# Side-chain changes in a nanobody against a bacterial DUF262 protein

The nanobody covers a surface of the target, a bacterial DUF262 domain-containing protein, that consists mostly of two loop segments bordered by helices. It meets them with its complementarity-determining regions (CDRs) and part of its framework. All structures and changes in binding described here are a computational model's predictions, not measurements.

Target sequence: MATLQQELIVRGEQVERVFINYQDKKYVVNRQYQRKLIWTIEEKQNFIDSIIKGFPIPIILLAEPLGRKDGTLEIIDGMQRMNAIMSFISNDFSFNGFYFDLNTFATTKDLLDRGVIDQKMPLLDRSQCLAIASYPVPLSIYEAAERDSVEEVFRRSVQAN

Starting nanobody: EVQLVESGGGLVQAGGSLRLFCAASGFTFDYEYTAWLRQAPGKRREWVALIRKSGKTYYADSVKDRFTISRDNAKNTVSLQMNSLKPEDTAIYFCARRDSSGNQLWGQGTQVTVSS

Backbone model:
């Protein structure tokens, strides 16, 4: 019996767009996929450096379980990578002593203007902020997946490390 | 061409003081701020203090109430008064200036060593 409703979609999504979707709660955490280890600030900074330099990053694996009503995607693998990007943009940590410039794109500027997040100083070079904003995040989306298939994909992603 | 040159670094006992200077050669209209950053061996560079063109000052929590940044427009210098120095303040200190285009201009750095 074939699982005819399940599809795998792979695409690059610019960080600016990923941030918008993150703010809109389109990416959700399932506690079954939580990891024990949380990245240190240094590990997050090394990851941001890779993005600024345009290096490839590991794919972030997302799933849309069958019966989903609201268009949200579960993060199956890549939670720490997602968190590093989102928290840097939100000014939670600095890179080489500099913070992301919240005027870089409309959504961060809106959050700043409404007082939701505060701009910390000093500011990362404008060219580096633009490089981050336009970086294509590699996403793999497993759509319309039965719960058992999603759990199996998660088990395989842990083994692949 | 604008160049930044740091001076005033050296060796000092814990609890002591040093004053760093950042001299800008050449003329520039278009800058937003001048900042001091530091880098200890094996560590990433971190922000220390900043003074905007308007004169408003900002400090990292680790140096607040011990360090004072100030500007002398007549001499085209920015200085950093560092009091109550601790061994943890040992680092190369860099002066940086952000222009109106969002680009950073850097000095060469000056060594500060605080002995216990």
């Amino acid at each position: 019996m074939a699982t005819l409703q399940q599809e795998l979609i792979v695409r690059g999504e610019q960080v600016e767009r990923v941030f918008i979707n993150y703010q809109d709660k389109k990416y959700v955490v399932n506690r079954q996929y939580q990891r024990k280890l949380i990245w240190t600030i240094e590990e997050k900074q090394n990851f941001i450096d890779s993005i600024i330099k345009g290096f490839p990053i590991p794919i972030i694996l997302l799933a849309e379980p069958l019966g989903r009503k609201d268009g949200t995607l579960e993060i199956i693998d890549g939670m720490q990578r997602m968190n590093a990007i989102m928290s840097f943009i939100s000014n939670d940590f600095s890179f080489n002593g500099f913070y992301f410039d919240l005027n870089t794109f409309a959504t961060t500027k809106d959050l700043l203007d409404r007082g939701v997040i505060d701009q910390k100083m000093p500011l990362l070079d404008r060219s580096q902020c633009l490089a981050i904003a336009s970086y294509p995040v590699p996403l793999s989306i497993y759509e319309a997946a039965e719960r058992d298939s999603v759990e199996e994909v998660f088990r395989r992603s842990v083994q692949a490390n | 061409e604008v160049q930044l040159v740091e001076s005033g670094g050296g060796l000092v006992q814990a609890g002591g003081s040093l004053r760093l200077f950042c001299a800008a050669s050449g003329f520039t209209f278009d800058y937003e701020y001048t900042a001091w950053l530091r880098q200890a061996p094996g560590k990433r560079r971190e922000w220390v203090a900043l003074i905007r063109k308007s004169g408003k000052t900002y400090y990292a929590d680790s140096v607040k109430d011990r360090f004072t940044i100030s500007r002398d427009n007549a001499k085209n210098t920015v200085s950093l008064q560092m009091n109550s120095l601790k061994p943890e303040d040992t680092a190369i200190y860099f002066c940086a200036r952000r222009d109106s285009s969002g680009n950073q201009l850097w000095g060469q750095g000056t060594q500060v060593t605080v002995s216990s």

Residues are numbered sequentially along each chain, without an antibody numbering scheme. The binder's framework lies against the target's Asn96 to Phe98 and reaches its helical Gln45 and Asn46. The CDRs follow the target's Met121 to Arg126. Each variant is made from, and compared with, the best design so far.

## 1. Ser101 to Leu

The binder's Ser101, in CDR3, hydrogen-bonds through its backbone to the target's Arg126. With leucine in its place, the modelled interface is essentially unchanged, and serine stays. The bond survives, probably because it does not depend on the side chain.

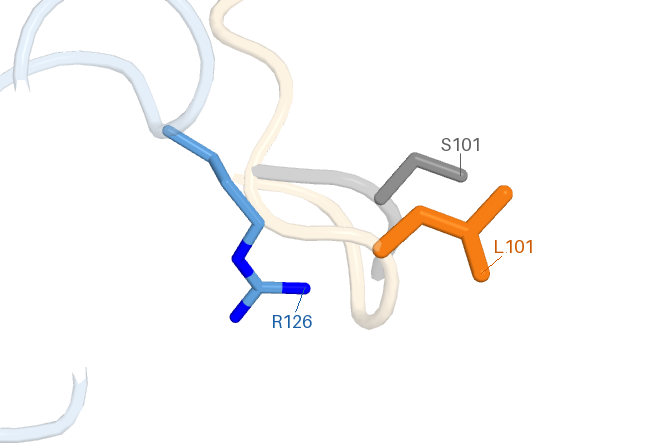
Ser101 to Leu beside Arg126, with the old side chain gray, the new one orange and the target blue. Dashes in these pictures mark polar contacts in a single prediction; the text follows the consensus of the predictions, so the two can differ.

## 2. Arg98 to Lys and Ser101 to Tyr

In CDR3, Arg98 forms a salt bridge with the target's Asp101, hydrogen-bonds to the backbone of Leu123 and Leu124, and rests against Leu123, despite the like charge of Arg126 nearby. It becomes lysine, while Ser101, with its backbone bond to Arg126, becomes tyrosine.

The modelled interface deteriorates sharply, and both changes are dropped. No reliable binding arrangement is predicted. Lysine keeps the charge but may be unable to reproduce arginine's spread of hydrogen bonds, although the tyrosine could also be responsible.

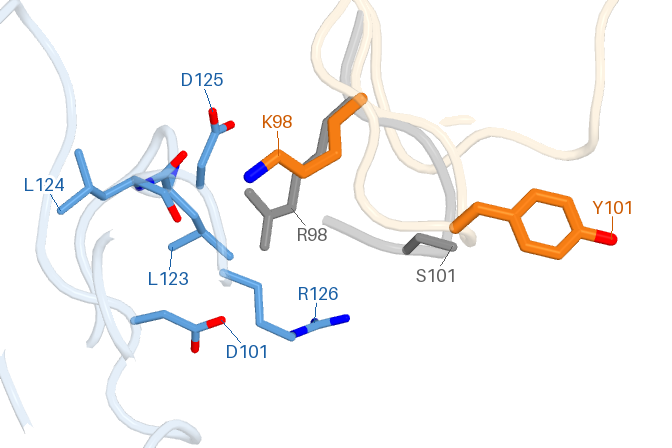
Arg98 to Lys and Ser101 to Tyr, overlaid on the earlier pose near the target's Asp101 and Leu123 to Arg126.

## 3. Gly102 to Asp

Gly102 of CDR3 shares a backbone-to-backbone hydrogen bond with the target's Arg126. Aspartate here makes the modelled interface deteriorate, so glycine remains. The binder's placement becomes uncertain, even with an acid introduced near an arginine. This close approach may require glycine's small size or flexibility.

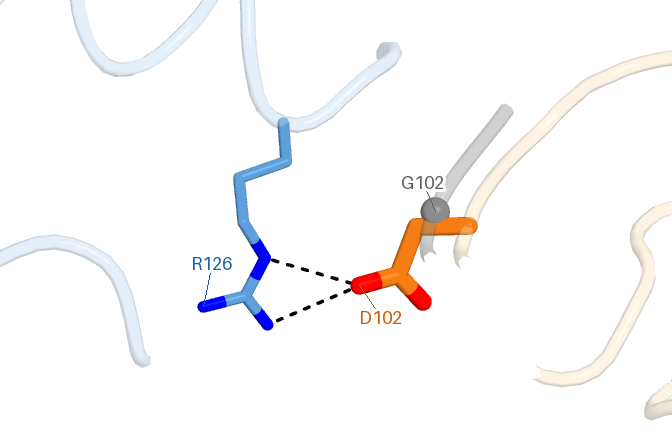
Gly102 to Asp beside the target's Arg126.

## 4. Arg52 to Phe

Arg52, in CDR2, only grazes the target's Met121. When it becomes phenylalanine, the modelled interface improves, giving a new best design so far.

The ring packs against Met121, a plausible partner for a nonpolar side chain, though removing arginine may itself help. Elsewhere, the binder's Leu50 loses its packing on Met121, and its Arg98 loses the bond to Leu123's backbone.

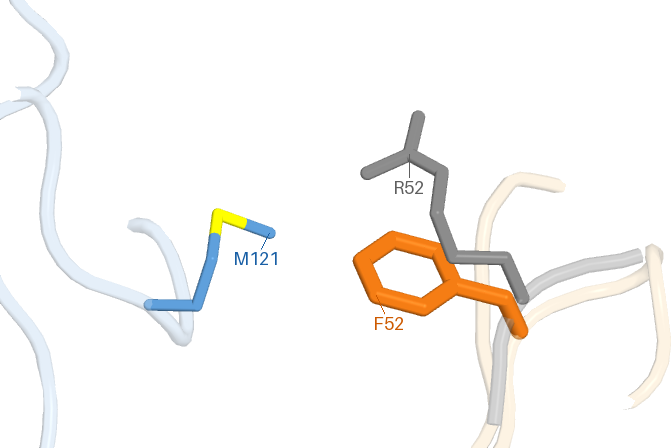
Arg52 to Phe beside the target's Met121.

## 5. Gln104 to Thr

Gln104 of CDR3 hydrogen-bonds to the backbone of the target's Leu123, lies against Asp125, and bonds to that aspartate through its own backbone. Changing it to threonine improves the modelled interface, and the change is carried forward.

Threonine keeps the backbone bond and adds a side-chain bond to Asp125, which its short, hydroxyl-bearing side chain seems well placed to reach. It gives up Leu123, but the binder's Arg98 recovers its bond there.

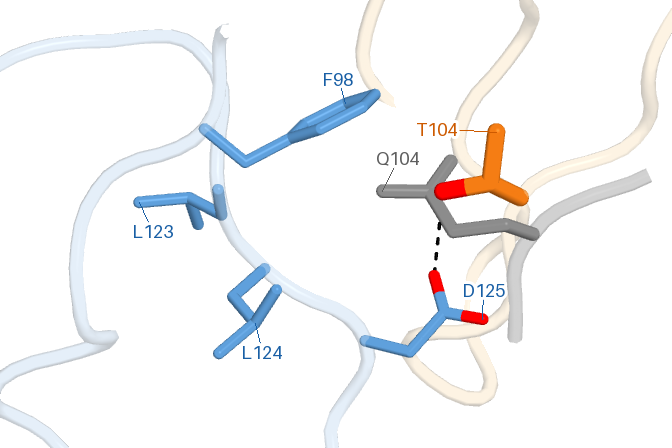
Gln104 to Thr among the target's Phe98, Leu123, Leu124 and Asp125.

## 6. Gly102 to Tyr and Thr104 to Val

This variant replaces Gly102, the backbone partner of the target's Arg126, with tyrosine, and Thr104, bonded to Asp125, with valine. The modelled interface deteriorates severely, and neither change is kept.

The model cannot place the binder with confidence. Valine has threonine's shape without its hydroxyl, and tyrosine adds bulk where there was no side chain, so either could contribute.

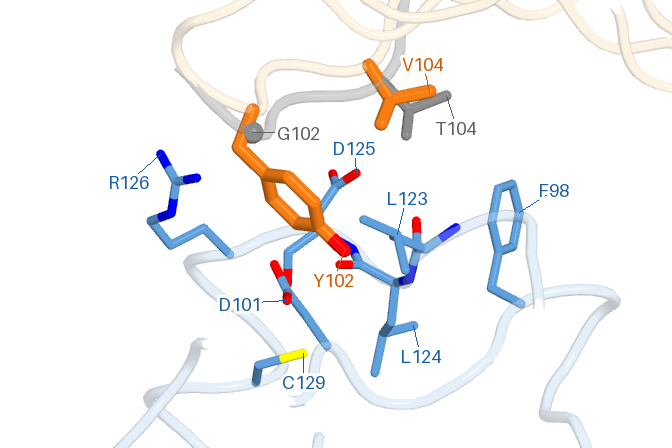
Gly102 to Tyr and Thr104 to Val, overlaid on the earlier pose near the target's Phe98, Asp101 and Leu123 to Arg126.

## 7. Gly102 to Glu and Thr104 to Tyr

The same binder residues, bonded to the target's Arg126 and Asp125, become glutamate and tyrosine respectively. A large deterioration of the modelled interface follows, and the pair is discarded. With no dependable pose, crowding by the two larger side chains is only a possible explanation.

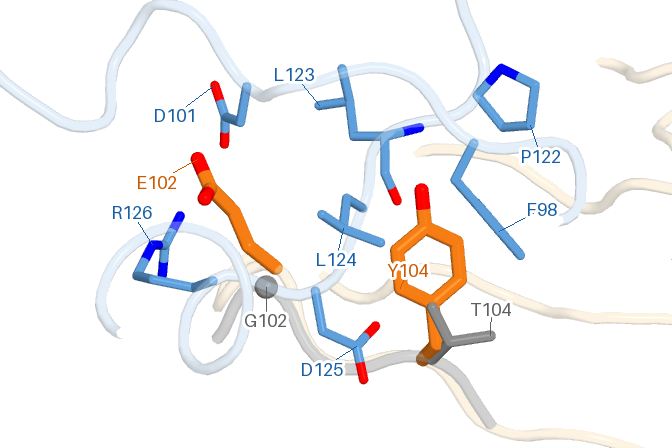
Gly102 to Glu and Thr104 to Tyr, overlaid on the earlier pose near the target's Phe98, Asp101 and Pro122 to Arg126.

## 8. Leu50 to Val and Ser100 to Gln

Leu50 in CDR2 now makes only marginal contact with the target's Met121, as does Ser100 in CDR3 with Arg126. With valine and glutamine in their places, the modelled interface improves, and both join the best design so far.

Val50 packs against the target's Pro122, while Gln100 stays at the fringe of Arg126. The binder's Arg44 also gains a salt bridge with the target's Asp49. A smaller nonpolar residue may seat better on the proline, but neither change can be credited alone.

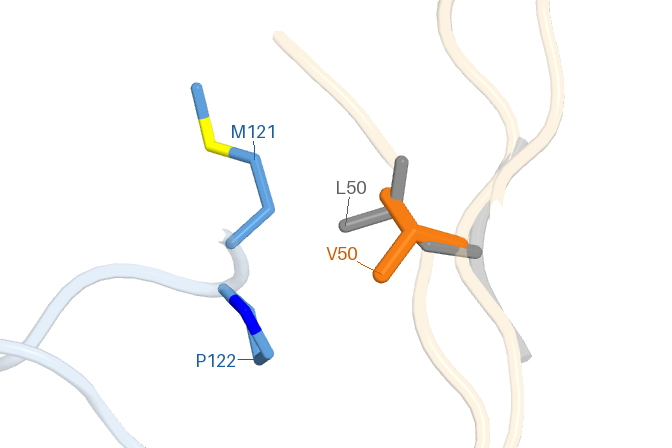
Leu50 to Val beside the target's Met121 and Pro122.

## 9. Gly102 to Tyr

The binder's Gly102, still bonded to the backbone of the target's Arg126, becomes tyrosine with no accompanying change. The modelled interface deteriorates greatly, and glycine is retained.

No convincing pose emerges. Tyrosine alone could therefore account for variant 6, leaving the effect of valine at binder position 104 unknown. As with aspartate, the likely difficulty is accommodating a side chain here.

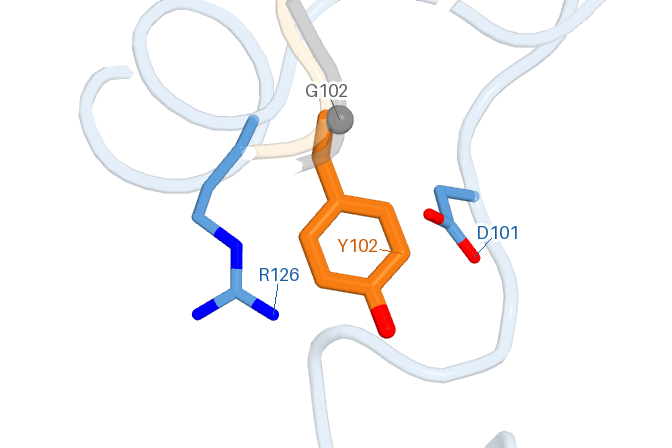
Gly102 to Tyr near the target's Asp101 and Arg126.

## 10. Arg98 to Leu and Thr104 to Asp

The binder's Arg98, which links the target's Asp101, Leu123 and Leu124, becomes leucine, and Thr104, the partner of Asp125, becomes aspartate. Together they cause a steep deterioration of the modelled interface and are set aside.

The binding arrangement is unresolved. Leucine cannot supply arginine's polar bonds, and aspartate would face another negative charge, but these possible costs cannot be separated.

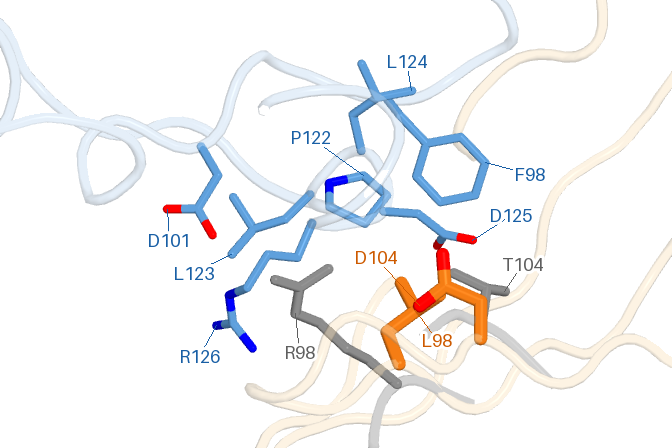
Arg98 to Leu and Thr104 to Asp, overlaid on the earlier pose near the target's Phe98, Asp101 and Pro122 to Arg126.

## 11. Tyr33 to Asp

Tyr33, in CDR1, lies against the target's Pro122 and hydrogen-bonds to the backbone of Leu123. On changing to aspartate, the modelled interface deteriorates drastically, so tyrosine stays.

The prediction offers no trustworthy pose. A short, charged side chain presumably can neither cover the proline nor reach the backbone as tyrosine does.

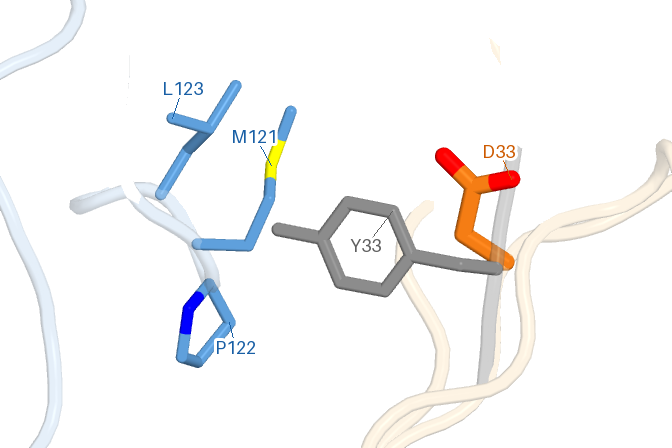
Tyr33 to Asp, overlaid on the earlier pose near the target's Met121, Pro122 and Leu123.

## 12. Asn103 to Ser

Asn103 of CDR3 just brushes the target's Asp125. Serine leaves the modelled interface much as it was and is not adopted. Its contact is equally faint, suggesting that this side chain contributes little.

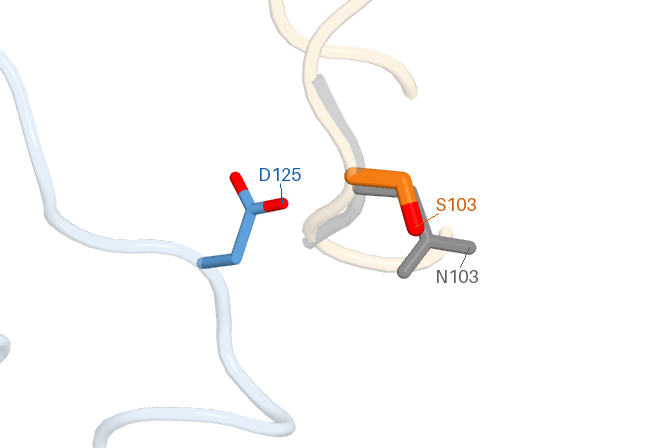
Asn103 to Ser beside the target's Asp125.

## 13. Asn103 to Lys

The binder's Asn103, at the edge of the target's Asp125, next becomes lysine. The modelled interface holds about steady, and asparagine remains. Lysine forms no salt bridge, so an opposite charge nearby is apparently not enough.

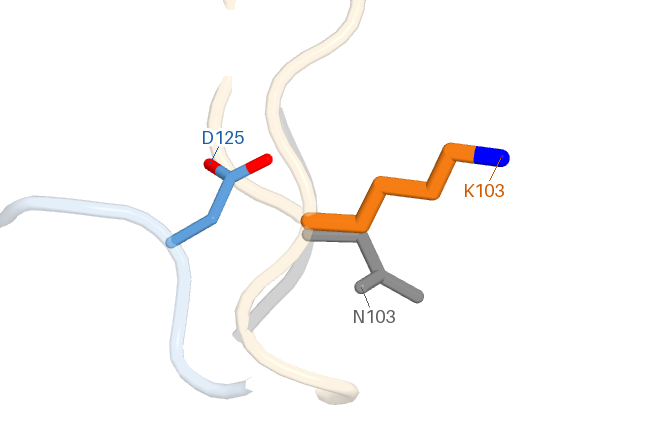
Asn103 to Lys beside the target's Asp125.

## 14. Phe52 to Lys

The binder's Phe52, packed against the target's Met121, is exchanged for lysine. The modelled interface improves, and this becomes the best design so far.

Lysine scarcely meets Met121, but the binder's Val50 now packs there, while its Arg44 loses the salt bridge to Asp49. The contacts do not clearly explain the gain. Since phenylalanine is preferred to arginine, and lysine to phenylalanine, neither charge nor an aromatic ring gives a simple rule.

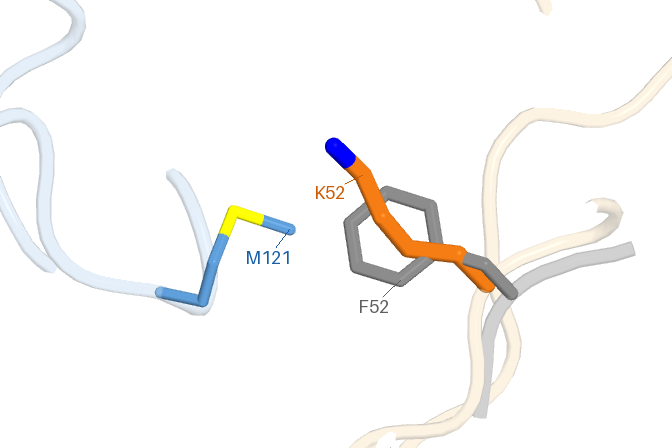
Phe52 to Lys beside the target's Met121.

## 15. Val50 to Ile and Gln100 to Trp

The binder's Val50, resting on the target's Met121 and Pro122, becomes isoleucine, and Gln100, at the margin of Arg126, becomes tryptophan. The modelled interface deteriorates heavily, and both changes are rejected.

Each new residue keeps its predecessor's contacts. However, the binder's Arg44 and Arg45 lose hydrogen bonds to the target's Asn96, and its Tyr58 no longer packs on Met121. Added bulk at either position may shift the whole binder.

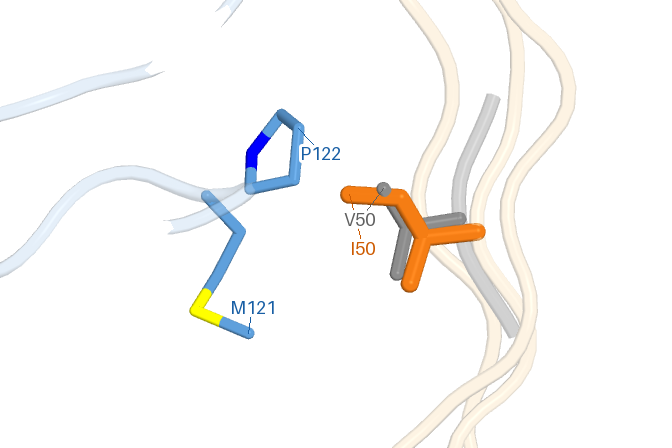
Val50 to Ile beside the target's Met121 and Pro122.

## 16. Arg98 to Gly

Glycine replaces the binder's Arg98, the residue that pairs with the target's Asp101 and bonds to Leu123 and Leu124. The result is a major deterioration of the modelled interface, and arginine is kept.

The binder has no well-defined predicted position. This single change suggests that the arginine side chain is an anchor, consistent with the paired variants containing lysine or leucine there.

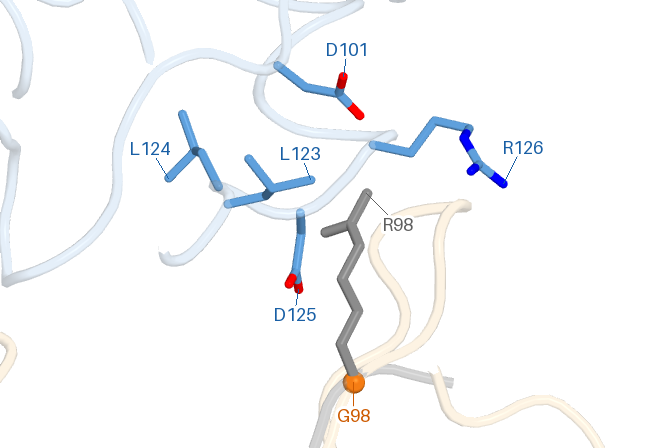
Arg98 to Gly, overlaid on the earlier pose near the target's Asp101 and Leu123 to Arg126.

## The resulting design and what the target favors

The best design overall is variant 14, which differs from the start by Leu50 to Val, Arg52 to Lys, Ser100 to Gln and Gln104 to Thr. Its modelled interface is greatly improved and is predicted with confidence.

Final nanobody: EVQLVESGGGLVQAGGSLRLFCAASGFTFDYEYTAWLRQAPGKRREWVAVIKKSGKTYYADSVKDRFTISRDNAKNTVSLQMNSLKPEDTAIYFCARRDQSGNTLWGQGTQVTVSS

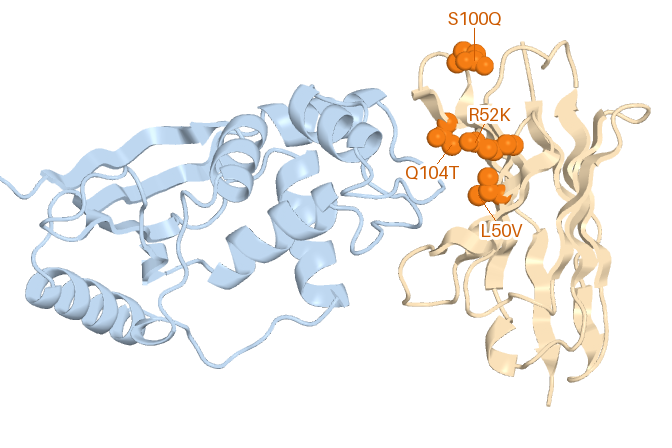
The final complex, with the target pale blue, the binder pale orange and the side chains that differ from the start as orange spheres.

The predictions favor a binder that hydrogen-bonds along the target's Leu123 to Arg126. This calls for arginine at binder position 98, which also pairs with the target's Asp101, glycine at 102 against Arg126, and threonine's small hydroxyl-bearing side chain at 104 for Asp125. The target's Met121 and Pro122 suit nonpolar cover, supplied by the binder's Tyr33, Val50 and Tyr58, with Tyr33 also bonding to Leu123.

In the framework, Leu37, Trp47 and Trp106 pack against the target's Gly97 to Tyr99, while Arg44 and Arg45 provide hydrogen bonds around Asn46 and Asn96. These binder residues are never varied, so their importance is untested. Binder positions 101 and 103 tolerate the single changes tried, and lysine is favored at 52 for unclear reasons.

The predictions argue against replacing the binder's Arg98 or Gly102, exchanging its Tyr33 for a short acid, or enlarging its positions 50 and 100 together.